Biochemist: The target is a YolD-like family protein from the Terrabacteria group.

Target sequence: MPFAALRGFEELIREQERKPEPRRTLSEEDAAALSRRLSRTARGSLVRVTHYDGNAYKTTVGMVSDIDLATRSLRIVKTSIRFDDISEISELNKFNS

Starting minibinder sequence: SPADLEVYIYPDGGLQVTFREGGPYAEPAEKLAIFLFKKRRNVTEEEIENAIREIFKDWSKKYKVPVDESVVEEFIEAFKEALKNQ

Predicted complex (target, then binder):
């Protein structure tokens, strides 16, 4: 594929990044798997979290500073993320956890 | 900004990098976050700039696309600002 085709792809991606994005619905299976991962997530872990901020889906990579199962929220440094806004969470570089 | 990048770096080891999902610069952002985590946030502005430039150079070679210097500068400024605000 010529570079022109790749350049068009990059411009399309940038245009999509500007548009509001509707909230997605997780399947029951994915929601259950997510819930299990959240209940096992530990303070001090490096995580990659995909979450909805009211307008678009963002990825936050960072250290978990708090997790509150009672209020159903996860805090990564300064960003507090409600469990209901999370679509995916993955643990990165976890050892001895 | 074009990358929609938010960065927070704290002396106690706190680290956050936030970017739009599926964006063309997600991979560089994640690799840089992992680099900072492994360094345990004992990095200088020079080390961060060098890491960013190497990450984008490798990324450019991997996908055979030119490096957009304005995006590289945005990454550098975001991470330098995060270091200053510790």
């Amino acid at each position: 594929m010529p570079f022109a085709a790749l350049r068009g792809f990059e411009e399309l991606i940038r245009e999509q990044e500007r548009k509001p994005e509707p909230r997605r619905t997780l399947s029951e299976e994915d929601a259950a798997a997510l819930s299990r991962r959240l209940s096992r997530t530990a303070r001090g872990s490096l995580v990659r979290v995909t979450h909805y901020d009211g307008n678009a889906y963002k990825t936050t990579v960072g250290m978990v500073s708090d997790i509150d199962l009672a209020t159903r929220s996860l805090r990564i440094v300064k960003t507090s993320i409600r469990f209901d806004d999370i679509s995916e969470i993955s643990e990165l570089n976890k050892f001895n956890s | 900004s074009p990358a929609d990048l938010e960065v927070y770096i704290y002396p106690d080891g706190g680290l956050q990098v936030t970017f739009r999902e599926g964006g063309p610069y997600a991979e560089p952002a994640e690799k840089l976050a992992i680099f900072l985590f492994k360094k345990r946030r004992n990095v200088t502005e020079e080390e961060i700039e060098n890491a960013i430039r190497e990450i984008f150079k490798d990324w450019s070679k991997k996908y055979k696309v030119p490096v957009d210097e304005s995006v590289v500068e945005e990454f550098i400024e975001a991470f330098k600002e995060a270091l200053k605000n510790q």

Structural biologist: All structures and binding effects here are computed, and none has been measured.

Biochemist: What does L15D do in the binder's second strand?

Structural biologist: The modelled interface deteriorates. Leu15 makes a backbone hydrogen bond with target Met63, whereas Asp15 loses it and only grazes the target's Val61, Gly62, Met63 and Val77. A charge probably suits this largely nonpolar patch poorly.

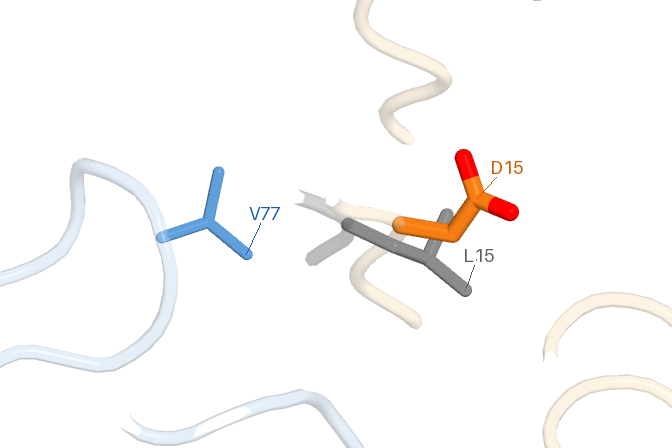
L15D beside target Val77, with the old side chain gray, the new one orange and the target blue. Here and below, any dashes link polar atoms that lie close in one sampled model; the description keeps to bonds found in a majority of the models.

Biochemist: And Q16Y, next door?

Structural biologist: It makes the modelled interface deteriorate. Gln16 rests against the target's Thr60, Ile76 and Val77 and hydrogen-bonds to its Thr79. Tyrosine gives up that bond and the Val77 contact, perhaps because its rigid ring fits awkwardly.

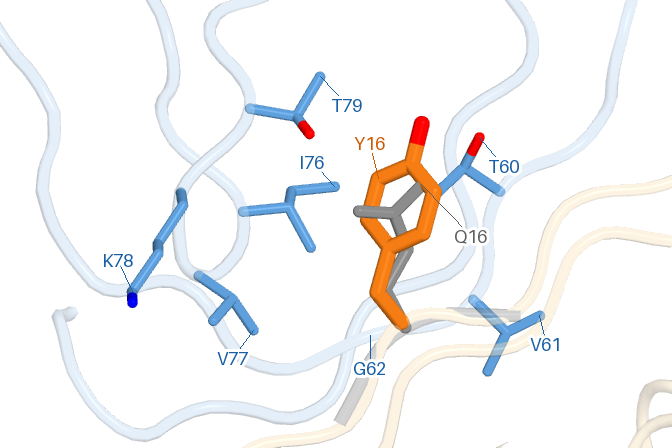
Q16Y with target Thr60, Ile76, Val77 and Thr79.

Biochemist: What about Q16E?

Structural biologist: The modelled interface holds steady. Glutamate loses the packing but still accepts a hydrogen bond from target Thr79, which may suffice here. The starting design remains the current lead.

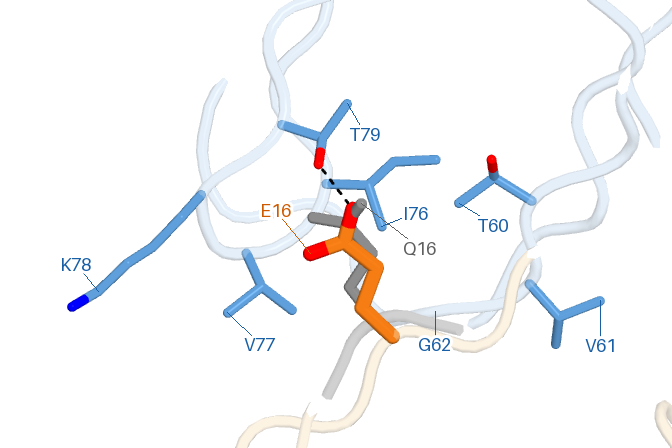
Q16E near target Thr60 and Thr79.

Biochemist: Further along the strand, how does T18Q fare?

Structural biologist: The modelled interface deteriorates sharply. Thr18 touches target Lys58 and hydrogen-bonds to target Thr60. Glutamine bonds to the target's Thr60 and Thr79 but leaves Lys58. Those contacts hardly explain so large a loss; threonine's preference for strands may matter.

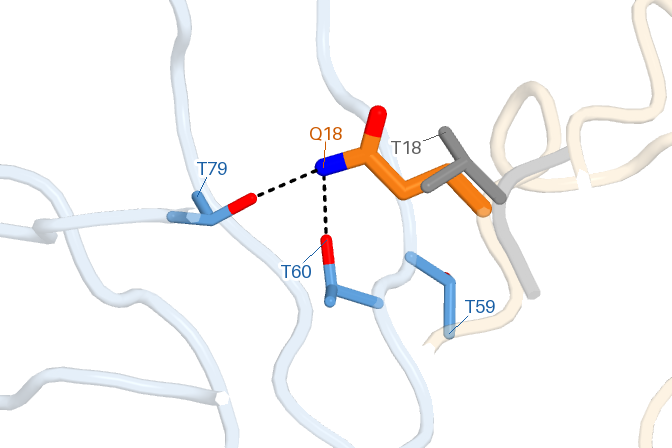
T18Q with target Thr59, Thr60 and Thr79, the old binder superimposed on the new pose.

Biochemist: What happens with D4Q, in a binder loop?

Structural biologist: Little changes in the modelled interface. Asp4 only brushes target Lys58, while Gln4 lies against target Glu17, with no evident benefit.

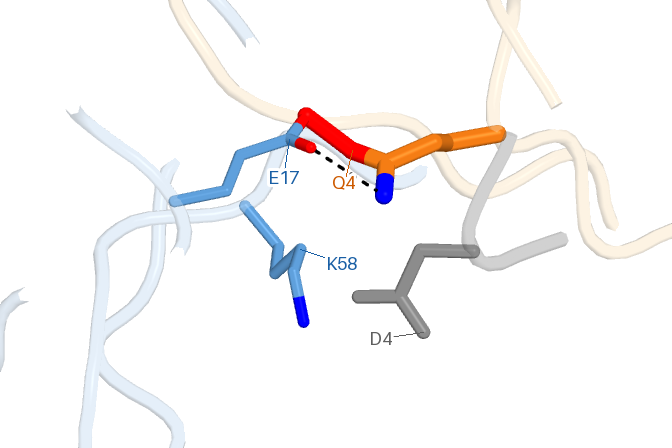
D4Q with target Glu17 and Lys58.

Biochemist: Suppose Q16M comes with A33T and F37A, both in the binder's first helix?

Structural biologist: Together they make the modelled interface deteriorate severely. Met16 keeps glutamine's packing without its bond to target Thr79. Thr33 touches target Val61 as alanine does, and Ala37 retains phenylalanine's contact with target Leu46 but not Met63. No single replacement can be blamed.

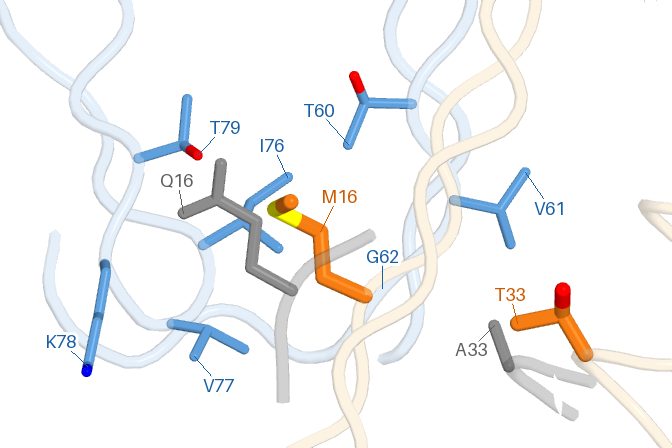
Q16M and A33T with target Val61, Ile76, Val77 and Thr79.

Biochemist: And L15W, T18S and F19D together?

Structural biologist: The modelled interface deteriorates greatly, and the variant cannot be placed reliably, so its contacts are unknown. In the current lead, all three positions hydrogen-bond to the target, and Phe19 covers the target's Thr59 and Val61. The combination may disrupt strand pairing.

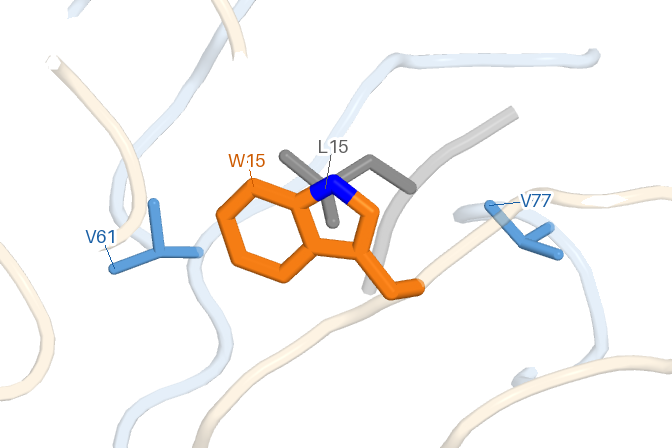
L15W near target Val61 and Val77, the variant superimposed on the earlier design's pose.

Biochemist: What does V17Q do alone?

Structural biologist: There is a large deterioration in the modelled interface. Both residues make the same backbone hydrogen bond with target Val61, so the contacts offer no explanation. Valine's branched, nonpolar side chain may support the binder's own strand.

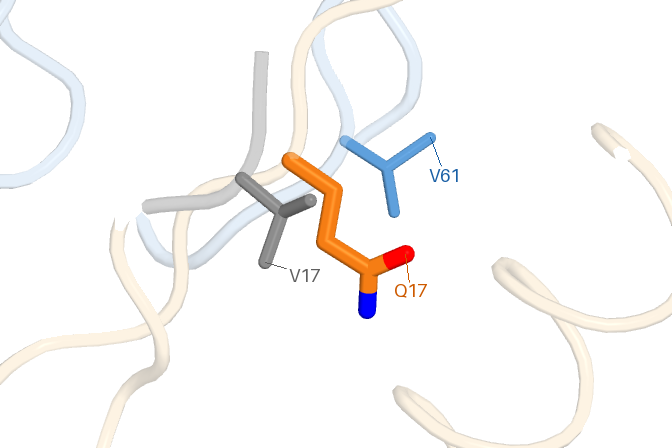
V17Q beside target Val61.

Biochemist: Back on the helix, what about F37D?

Structural biologist: The modelled interface is about as good as before. Asp37 still touches target Leu46 but loses Met63. Elsewhere, binder Gln16 gains a bond to the backbone of target Lys78, and binder Glu30 settles against target Arg48, possibly compensating.

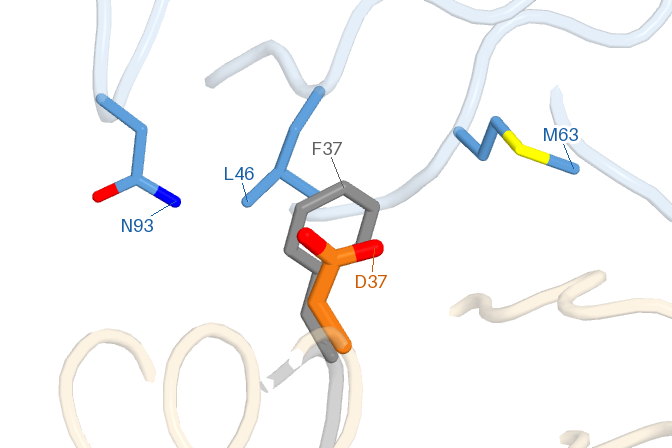
F37D with target Leu46, Met63 and Asn93.

Biochemist: And R20G, at the end of the second strand?

Structural biologist: It leaves the modelled interface roughly level, although the pose shifts. Arginine's hydrogen bond to the backbone of target Glu17 disappears, while binder Pro24 meets the target's Phe9 and Leu12. The arginine seems dispensable.

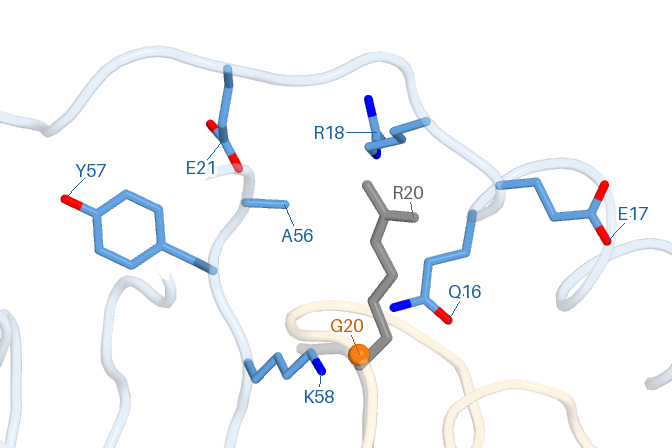
R20G with target Gln16, Glu17, Tyr57 and Lys58.

Biochemist: How does F37Y compare?

Structural biologist: The modelled interface improves, and this variant becomes the current lead. Tyrosine preserves the ring's contacts with target Leu46 and Met63 and also reaches Asn93. Its hydroxyl plausibly suits the polar edge of that nonpolar patch. Binder Gln16 also bonds to the backbone of target Lys78.

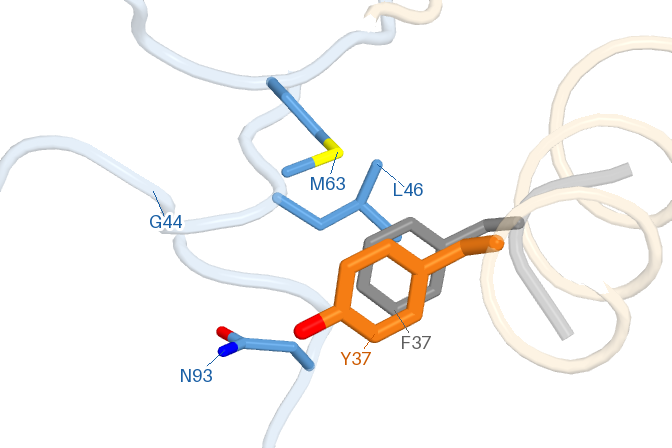
F37Y with target Gly44, Leu46, Met63 and Asn93.

Biochemist: With Tyr37 carried forward, what does Q16L do?

Structural biologist: Here the modelled interface deteriorates. Leucine keeps the packing against the target's Thr60, Ile76 and Val77, but loses the hydrogen bonds to its Thr79 and Lys78 backbone. Those bonds appear useful in this particular design.

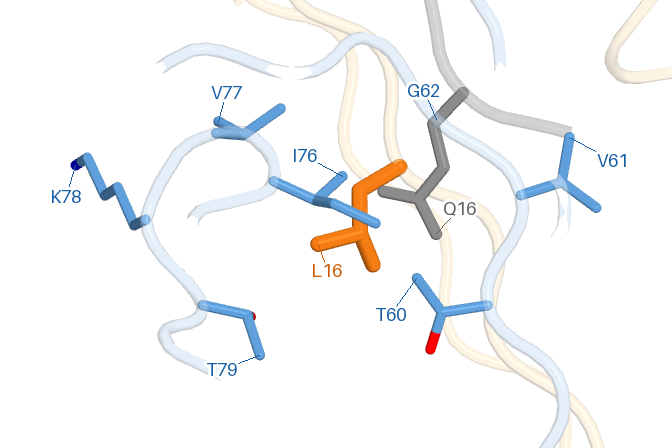
Q16L with target Thr60, Ile76, Val77, Lys78 and Thr79.

Biochemist: What about combining Q16N, F19L and the loop replacement E21H?

Structural biologist: On balance the modelled interface is unchanged, so the current lead stays. Asn16 bonds to target Thr79 and to the backbone of Ile76 and Val77 instead of Lys78. Leu19 keeps its backbone bond with target Thr59 but loses Val61. His21 trades a salt bridge with target Arg24 for a hydrogen bond to Thr59, and removes a negative charge near the target's own Glu21. Gains and losses may cancel.

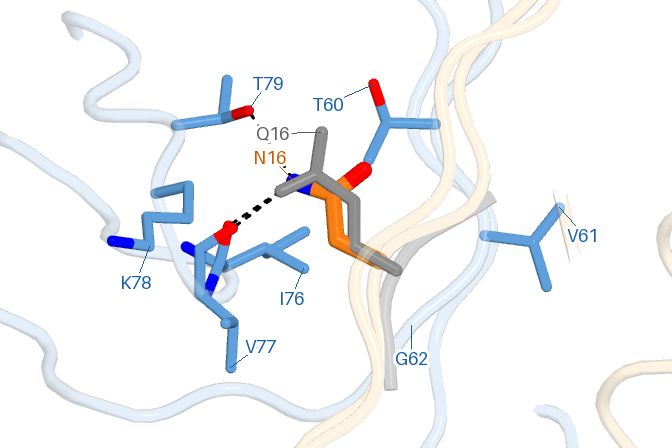
Q16N with target Ile76, Val77, Lys78 and Thr79.

Biochemist: And L15F?

Structural biologist: This replacement improves the modelled interface, joining Tyr37 in the current lead. Phe15 keeps leucine's backbone bond with target Met63 and adds packing against the target's Leu46, Gly62 and Met63. The broader ring probably covers this nonpolar surface more fully.

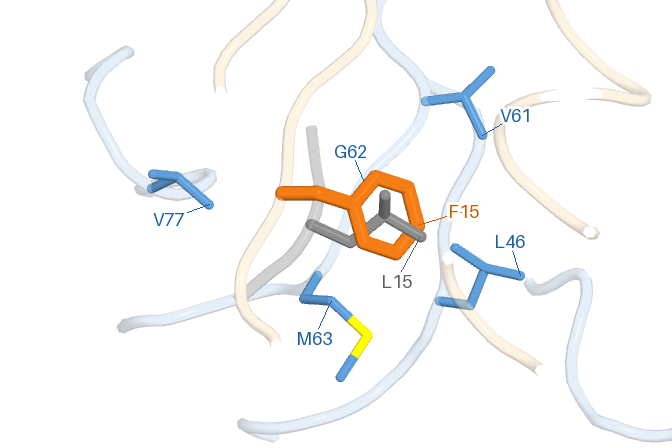
L15F with target Leu46, Gly62 and Met63.

Biochemist: What does Q16L do now that the binder has Phe15?

Structural biologist: This time the modelled interface stays about level. Leu16 loses the bond to target Thr79 and the contact with Val77, and binder Phe15 slips off target Gly62. The contacts don't explain this tolerance, but glutamine's value apparently depends on its surroundings. The current lead keeps Gln16.

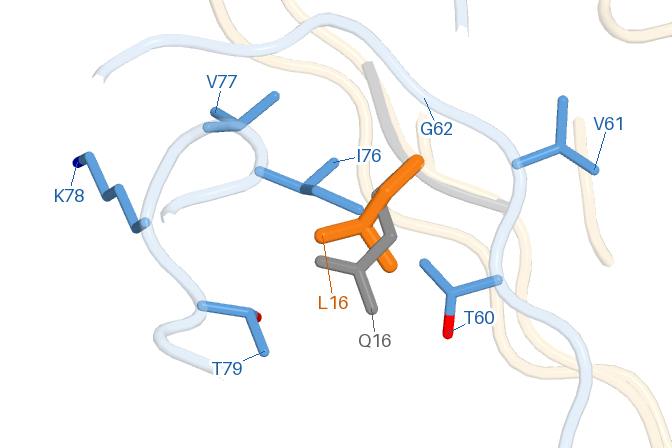
Q16L near target Thr60, Gly62, Ile76 and Thr79.

Biochemist: How about Y10D, in the first strand, with F19L and R20P?

Structural biologist: The modelled interface improves, and all three are kept. Yet Asp10 loses tyrosine's packing on the target's Val77 and Lys78 and its hydrogen bond to Lys78. Leu19 retains only the backbone bond with target Thr59, and Pro20 gives up arginine's contact with target Glu17. These losses don't account for the gain. Proline might stiffen the strand's end, but no replacement can be credited alone.

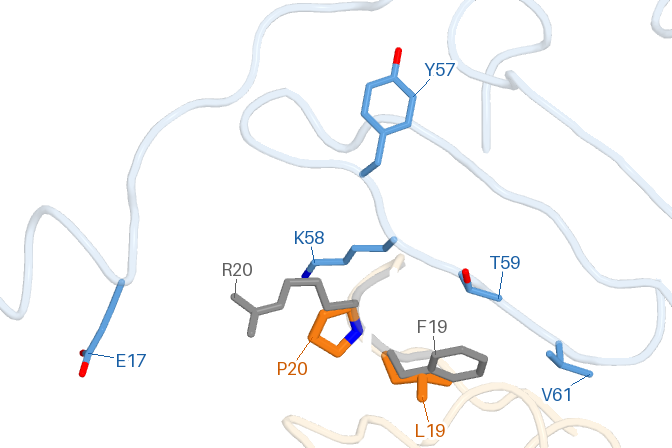
F19L and R20P with target Glu17, Tyr57, Lys58, Thr59 and Val61.

Biochemist: Which design is best overall?

Structural biologist: That variant, carrying Y10D, L15F, F19L, R20P and F37Y. Its modelled interface improves greatly on the starting one and is predicted with confidence.

Final sequence: SPADLEVYIDPDGGFQVTLPEGGPYAEPAEKLAIFLYKKRRNVTEEEIENAIREIFKDWSKKYKVPVDESVVEEFIEAFKEALKNQ

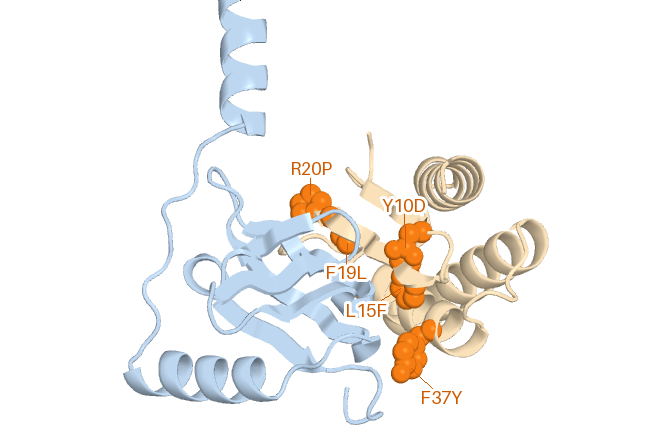
The final complex, with the target pale blue, the binder pale orange and side chains that differ from the start as orange spheres.

Biochemist: So what does this target want from a binder?

Structural biologist: The predictions favor a strand whose positions 15, 17 and 19 pair through the backbone with the target's Met63, Val61 and Thr59. On that binder strand, they favor phenylalanine at 15, the small, branched Val17 and Thr18, and a nonpolar residue at 19. A polar side chain at 16 that reaches target Thr79 is a safe choice, though not always needed, while position 20 is permissive.

Around the strand, binder Tyr37 spans the target's Leu46, Met63 and Asn93, hydrogen-bonding to Asn93 in the final model. The binder's Glu21 and Glu30 form salt bridges with target Arg24 and Arg48, and its Tyr8, Ala33 and Lys38 rest against target Lys78, Val61 and Phe95, respectively.

The predictions argue against giving the binder aspartate at 15, tyrosine at 16, or glutamine at 17 or 18. An extra hydrogen bond seems a poor trade for a side chain that suits the pairing strand.